# Antibody Fv design against a SET domain-containing protein

The starting design is an antibody Fv modelled against a SET domain-containing protein from the PVC group.

Target: MTLVRIEIGQSAIHGIGCFAKEPIKKGQMVWRFDEQFDRVLKKEFVNSLPAGAKENLLTYAYVSKTTGDYILSSDDTKFTNHSNTPNISCFVPDGCTGNELVCFANQDIAIGEEMTNDYRDFDVDPYDVESVINGPVSLP

Starting design: VH: EVKLVESGGDLVKPGGSLKLSCAASGFTVSYSDMSWVRQTPDKRLEWVATIYSVLNLIYYPDSVKGRFTISRDNAKNTLYLQIDSLKSEDTAIYFCARSLGKKIRVYWGQGTSVTVSS VL: DIVMTQSPATLSVTPGDRVSLSCRASQTVKSSLHWYQQKSHESPRLLIKFANMLASGIPSRFSGSGSGSDFTLSINSVEPEDVGVYYCQNTYNNQLTFGGGTKLEIK

A model of the two together, with the target as the first chain:
């Protein structure tokens, strides 16, 4: 669930990205999982989806390091692109069973600046599994 | 099973036109970022068009901009590449490719051969 | 227009060698750099995405490094099945440009 105003637009990184609509200060919480607002999807349900819906879900959901469940953000923060040098840091808070992801600005973020995180910080499966499973196509 | 099948490649004269097709099965084209990439006789890979699934953003390299048009027909689950004002430099095997955006899943078809000669 | 330059053009090696392949961008692409392998009579296969993120199911002997404009693909211990052509690809600023390729051969 976004805690700040955002918009989507053309990204220099990939396709559509997520952009700040207000100034964000270093250390400010910008996103947290909310069990009523965000979607939690079991592996068995995801595996049963029609191909189109499954592919869409696998593009935008992350796999929780805590539960192994698919988590889909219910707002436009699902369009947040990956960076190796992100301006947002995400982690699961210590100390409570059932804790899930929170995200903080790790630097000041200006209005119109693209918001990015490192998918490896929170997603069990940040890789493209289907390209590996299907492999290269033999050429005639 | 995901499958991409290109067709419409031919031998054409300079200044001619072709429309390439990519029939997709096992996935929905409208949910995918789709690209055309060509491999020239010297084995170089050249990106020639992309259409993104969200907002249908379309991009071309300067070398083909104004001559190439990417499109899709969602009812037929098919990607197209219209190639106008063909040049000898356009001689290549043309592949359609799929990516699912942010996690980059890349599938390639078998390619269709385009030869431009006088 | 972002130009990708790969070197060397050809690399001849013995199985078990450690090798490094270079890719340079004409301007910063930050980490939007990806590596592909193309074996004879096959379409390209994704190896590394975002400079250093190993694609799923790719052997751990492959690794990537670099950011900005200078990137390296490393193979820790080359195996005979690694023969092929390796391409870097930029995706920054929605310009999906490829490098010229590096051909990996066994001596």

Numbering is sequential along each chain, and residues without a heavy-chain or light-chain label are the target's. All structures and outcomes here come from computation rather than measurement.

The heavy-chain CDR-H3 loop sets lysines against Phe79, Asn81 and Asp123, while CDR-H2 covers Gln10 and His14 through Ile16. The light-chain loops meet Ala12, His82, Asn84 and Tyr127, and framework residues of both chains touch the target's C-terminal tail. This design is the first running best.

## Round 1

Isoleucine goes in place of heavy-chain Leu100, which only grazes Thr59. Scoring this mutation suggests essentially unchanged binding, and the running best stays. The isoleucine just brushes His14, so neither side chain seems to contribute much.

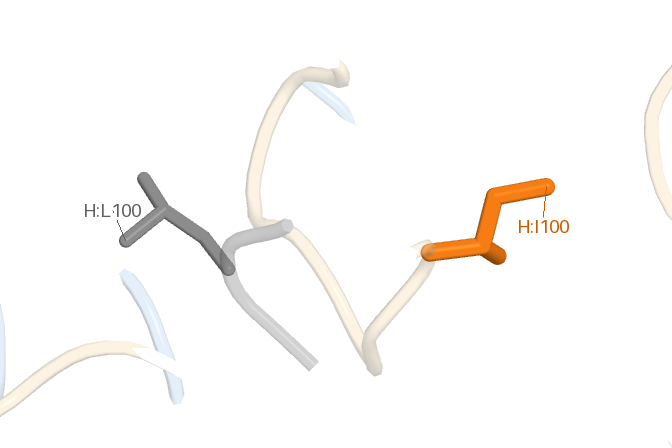
Isoleucine in place of heavy-chain Leu100, with the old binder overlaid on the new pose (old side chain gray, new orange; target residues are blue, though none is close enough to draw here). Dashes in these pictures mark polar contacts in a single prediction; some don't hold up in repeat predictions, and the text doesn't count them.

## Round 2

Asparagine goes in place of heavy-chain Leu100, near Thr59, and methionine in place of heavy-chain Gly101, whose backbone hydrogen-bonds to His14. Predicted recognition is intact, and neither mutation is kept. The asparagine stays peripheral, while the methionine trades the hydrogen bond for packing against His14, perhaps an even exchange.

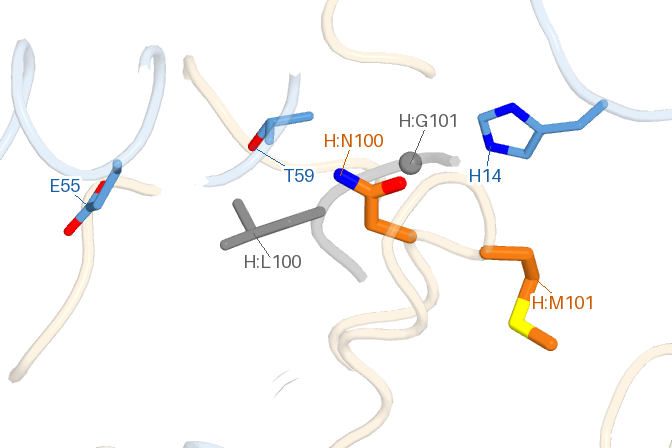
Asparagine and methionine at heavy-chain 100 and 101, with His14, Glu55 and Thr59.

## Round 3

Aspartate goes in place of light-chain Ser31, which hydrogen-bonds to Asn84, and tyrosine in place of light-chain Ser56, which skims Asp128 and Val132. Predicted binding is enhanced, and this becomes the running best.

The aspartate bonds to the Asn84 backbone. The tyrosine lies against Tyr127 and Ser131 and bonds to the Tyr127 backbone. Its ring plausibly covers surface that serine cannot reach, though either mutation could contribute.

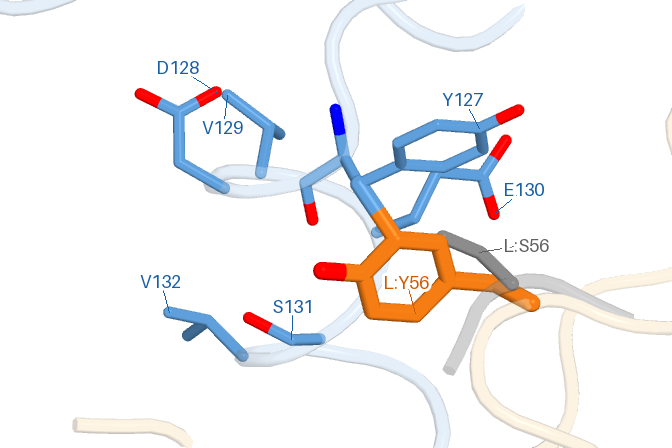
Tyrosine in place of light-chain Ser56, with Tyr127 through Val132.

## Round 4

Methionine goes in place of heavy-chain Gly101, now barely reaching His14, and serine in place of light-chain Tyr56, which rests on Tyr127 and Ser131. Scoring suggests poorer binding, so both are dropped.

The methionine contacts His14, and the serine bonds to Asp128. Since the methionine was tolerated in round 2, losing the ring is the likelier cause.

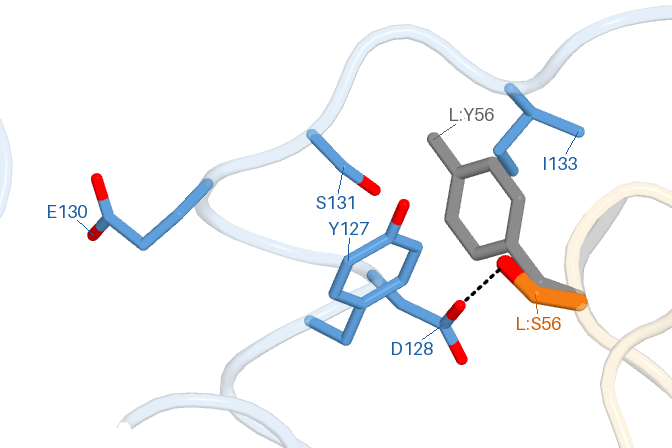
Serine in place of light-chain Tyr56, with Tyr127, Asp128 and Ser131.

## Round 5

Arginine goes in place of heavy-chain Lys102, which touches His14, Tyr60, Phe79 and Asn81. Lysine goes in place of heavy-chain Arg105, which contacts Leu58 and salt-bridges to Asp125. Modelled recognition is poorer, and the running best stands.

The new arginine adds hydrogen bonds, including one to Tyr119, but the new lysine only leans on Asp128. The pose shifts and framework contacts with Pro136 and Leu139 disappear, suggesting that shape matters here as well as charge.

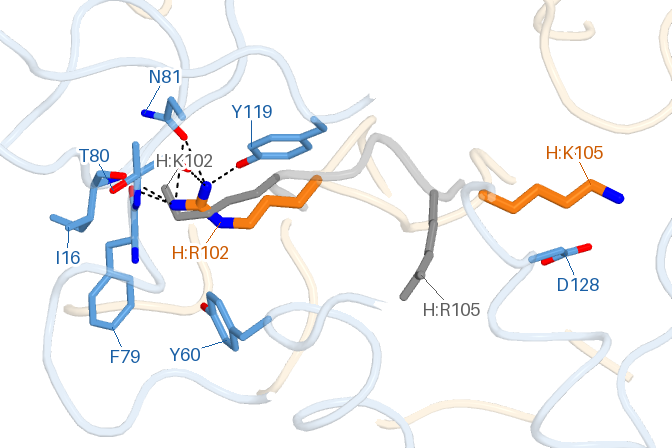
Arginine and lysine at heavy-chain 102 and 105, with Tyr60, Phe79, Asn81, Tyr119 and Asp128.

## Round 6

Methionine goes in place of heavy-chain Lys103, which bonds to the Ala61 backbone, touches Tyr119 and salt-bridges to Asp123. Glycine goes in place of light-chain Tyr56, the ring against Tyr127. Predicted binding is diminished, and neither is kept.

Both new residues hardly reach the target. Methionine cannot supply lysine's charge and glycine offers no side chain, so either loss could be responsible.

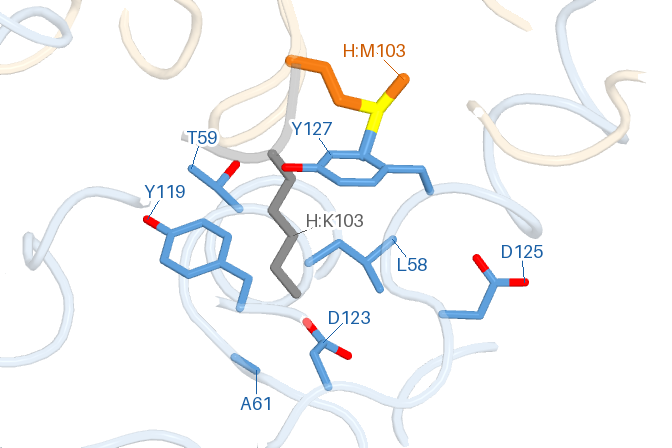
Methionine in place of heavy-chain Lys103, with Ala61, Tyr119, Asp123 and Tyr127.

## Round 7

Leucine goes in place of light-chain Thr91, which grazes Ala12 and Ile13. Scoring suggests poorer binding, and threonine stays. The leucine is also marginal. Heavy-chain Tyr52 loses its packing with His14, but two salt bridges appear elsewhere, so the contacts give no clear explanation.

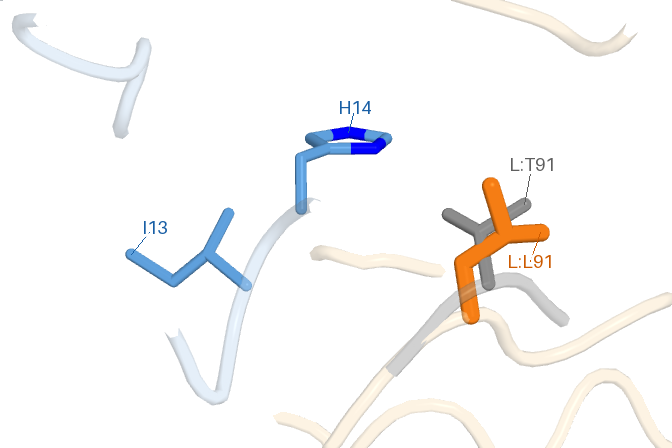
Leucine in place of light-chain Thr91, with Ile13 and His14.

## Round 8

Glycine goes in place of heavy-chain Leu57, which rests against Gln10. Predicted recognition is poorer, and leucine stays. Glycine scarcely reaches Gln10, the pose shifts, and contacts with His14, Leu58 and Leu139 are lost despite gains elsewhere. The leucine's bulk probably helps seat CDR-H2.

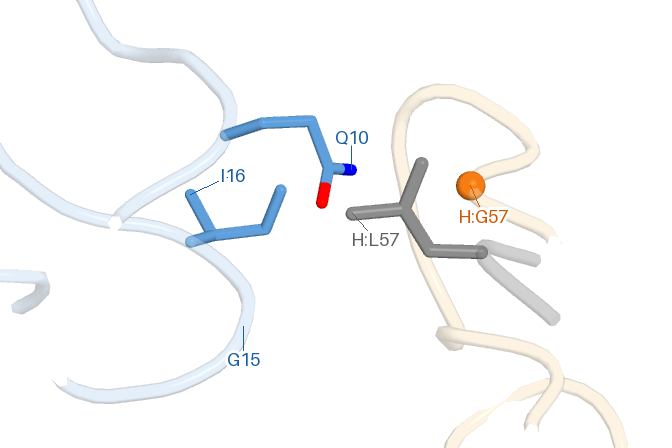
Glycine in place of heavy-chain Leu57, with Gln10, Gly15 and Ile16.

## Round 9

Tyrosine goes in place of heavy-chain Leu100, at the edge of His14, and glycine in place of light-chain Tyr92, which covers Ala12. Modelled binding is diminished, and both are dropped.

The new tyrosine bonds to His14 through its backbone, while glycine leaves Ala12 largely uncovered. That lost packing may be the cost, though the mutations are not separated.

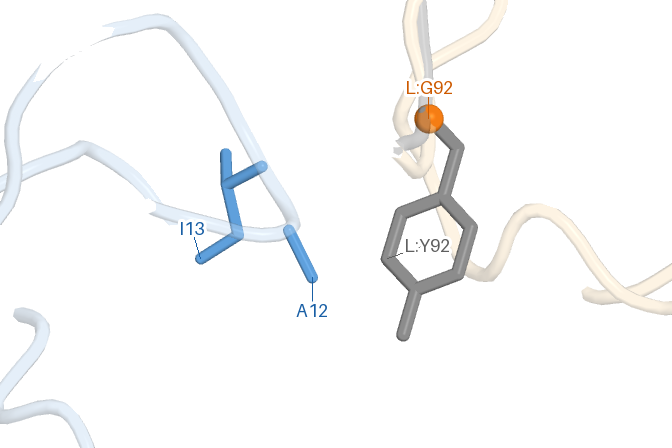
Glycine in place of light-chain Tyr92, with Ala12 and Ile13.

## Round 10

Tryptophan goes in place of light-chain Met53, which lies against His82 and Arg120. Scoring suggests better binding, making this the running best.

Tryptophan keeps both partners and adds Tyr119 and Pro126. Its broad ring likely suits the flat faces of these side chains, enough to outweigh a pose shift that costs contacts with Leu58 and Leu139.

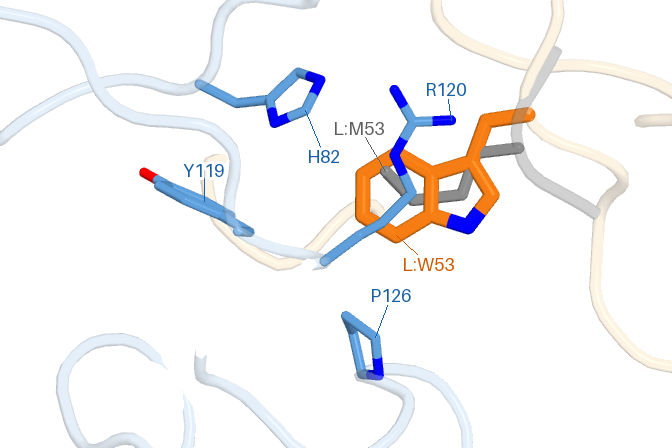
Tryptophan in place of light-chain Met53, with His82, Tyr119, Arg120 and Pro126.

## Round 11

Leucine goes in place of heavy-chain Ile104, which skims Tyr127 and Glu130, and serine in place of light-chain Asn93, which bonds to Ala12 backbone to backbone. Predicted recognition is intact, and the running best stays. The leucine remains peripheral, and serine keeps the bond, which needs no particular side chain.

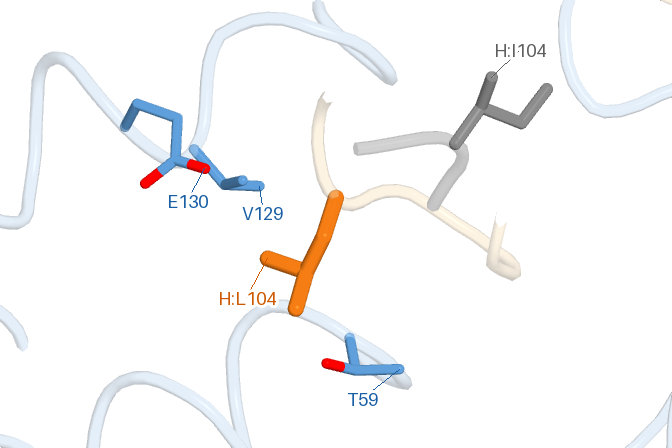
Leucine in place of heavy-chain Ile104, with Thr59, Val129 and Glu130 and the old binder overlaid on the new pose.

## Round 12

Leucine goes in place of heavy-chain Phe27, which brushes Glu55, and phenylalanine in place of heavy-chain Tyr31, which sits on Gly52. Predicted binding is preserved, and neither is carried forward. Both contacts persist, suggesting that the tyrosine's hydroxyl is dispensable.

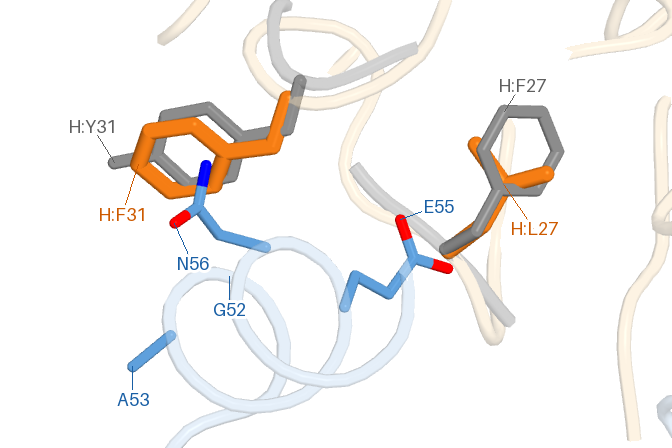
Leucine and phenylalanine at heavy-chain 27 and 31, with Gly52 and Glu55.

## Round 13

Proline goes in place of heavy-chain Leu55, which touches Ile16, and asparagine in place of heavy-chain Tyr107, which lies against Glu130. Scoring suggests better binding, and the pair joins the running best.

Proline keeps the Ile16 contact, while asparagine only skims the target. Elsewhere, heavy-chain Tyr31 reaches Glu55, heavy-chain Tyr59 bonds to Gln10 and heavy-chain Phe95 regains Leu139. Proline may stiffen the loop, or the smaller asparagine may let the Fv settle, but neither is tested alone.

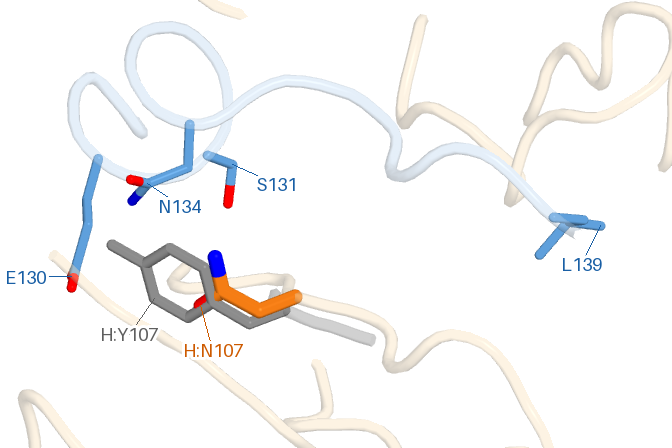
Asparagine in place of heavy-chain Tyr107, with Glu130, Ser131, Asn134 and Leu139.

## Round 14

Leucine goes in place of heavy-chain Asp33, which hydrogen-bonds to His14. Modelled recognition is poorer, and aspartate stays. Leucine touches the histidine without bonding to it, and heavy-chain Tyr52 loses its packing there. His14 appears to favor a polar partner at this position.

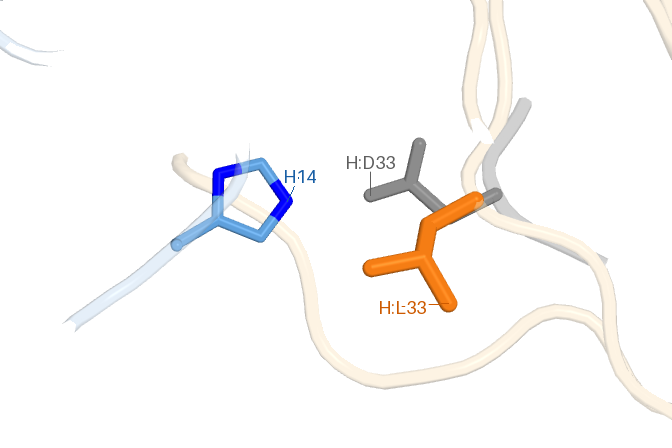
Leucine in place of heavy-chain Asp33, with His14.

## Round 15

Tyrosine goes in place of light-chain Phe50, which contacts His82 and Asn84, and serine in place of light-chain Tyr92, which covers Ala12 and Ile13. Predicted binding is diminished, and both are dropped.

The new tyrosine keeps phenylalanine's contacts, but serine merely grazes Ala12. Together with round 9, this points toward a need for bulk at light-chain 92.

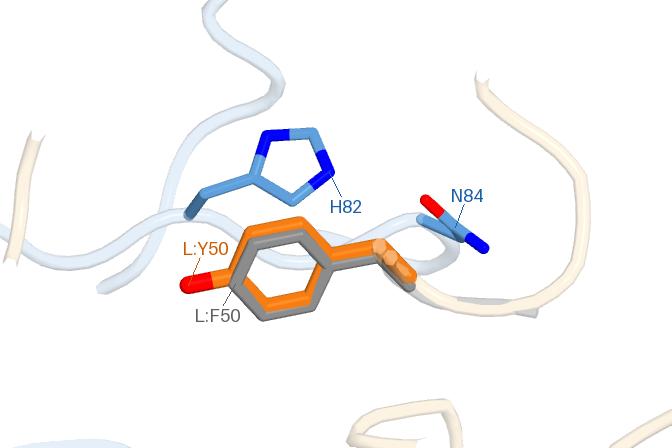
Tyrosine in place of light-chain Phe50, with His82 and Asn84.

## Round 16

Asparagine goes in place of heavy-chain Leu100, which brushes His14. Scoring suggests about the same binding, and leucine stays. Asparagine makes equally little contact, probably explaining why polarity matters so little here.

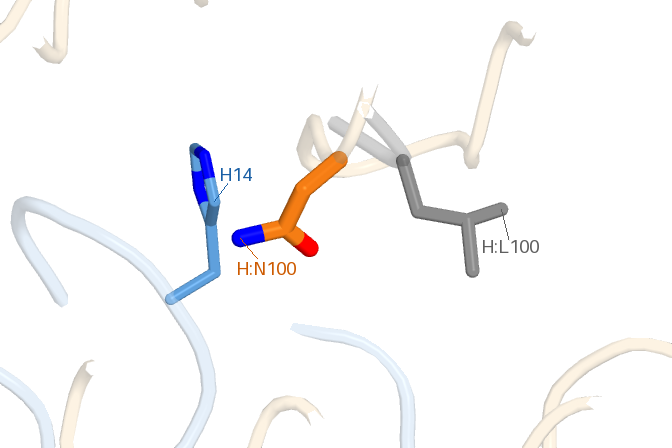
Asparagine in place of heavy-chain Leu100, with His14.

## Round 17

Isoleucine goes in place of heavy-chain Leu57, against Gln10, and leucine in place of heavy-chain Asn107, which skims Glu130, Ser131 and Asn134. Predicted recognition is intact, and the running best stays. Isoleucine keeps the Gln10 packing that glycine lost. The new leucine makes no lasting contact, suggesting that asparagine's polar group adds little.

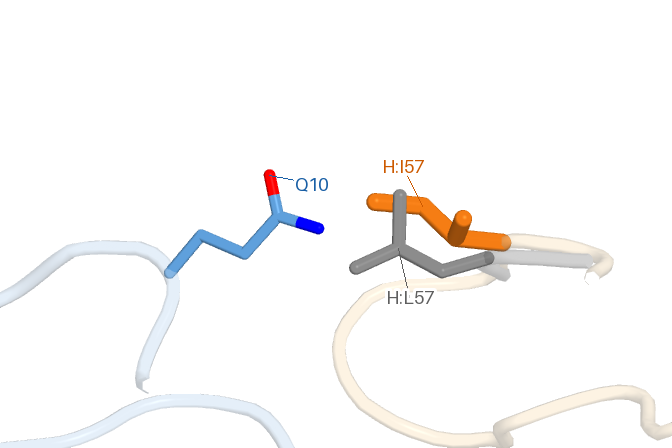
Isoleucine in place of heavy-chain Leu57, with Gln10.

## The final design and what the target favors

The overall best is the round 13 design, carrying light-chain Asp31, Trp53 and Tyr56 and heavy-chain Pro55 and Asn107. It is predicted to bind far better than the start, with a confidently modelled interface.

Final design: VH: EVKLVESGGDLVKPGGSLKLSCAASGFTVSYSDMSWVRQTPDKRLEWVATIYSVPNLIYYPDSVKGRFTISRDNAKNTLYLQIDSLKSEDTAIYFCARSLGKKIRVNWGQGTSVTVSS VL: DIVMTQSPATLSVTPGDRVSLSCRASQTVKDSLHWYQQKSHESPRLLIKFANWLAYGIPSRFSGSGSGSDFTLSINSVEPEDVGVYYCQNTYNNQLTFGGGTKLEIK

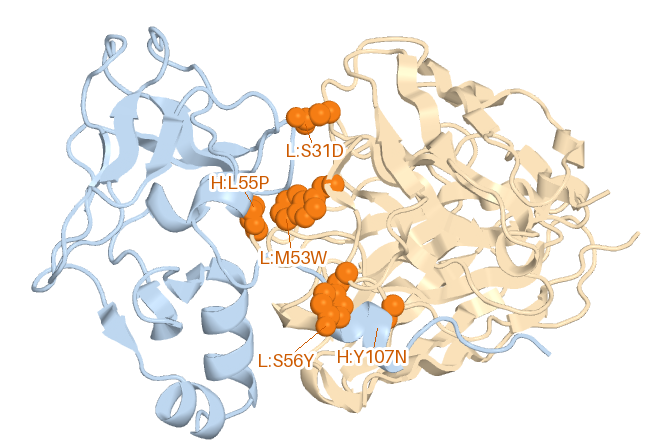
The final complex, with the target pale blue, the binder pale orange and side chains that differ from the start as orange spheres.

The predictions favor large aromatic side chains on the light chain. The clearest case is tryptophan at 53, across His82, Tyr119, Arg120 and Pro126. Tyrosines at 56, against Tyr127, and at 92, over Ala12 and Ile13, have support only from paired mutations.

On the heavy chain, they favor aspartate at 33 for His14 and a branched hydrophobic residue at 57 for Gln10. Heavy-chain Lys102, at Tyr60, Phe79 and Asn81, and Lys103, at Asp123, also appear worth keeping, though neither is changed alone. Heavy-chain 100 tolerates isoleucine or asparagine, and heavy-chain Pro55 and Asn107 are favored as a pair.

The changes to avoid, by these predictions, are shrinking the packing residues to glycine or serine, making the partners of His14 or Asp123 hydrophobic, swapping lysine and arginine at heavy-chain 102 and 105, and placing leucine at light-chain 91.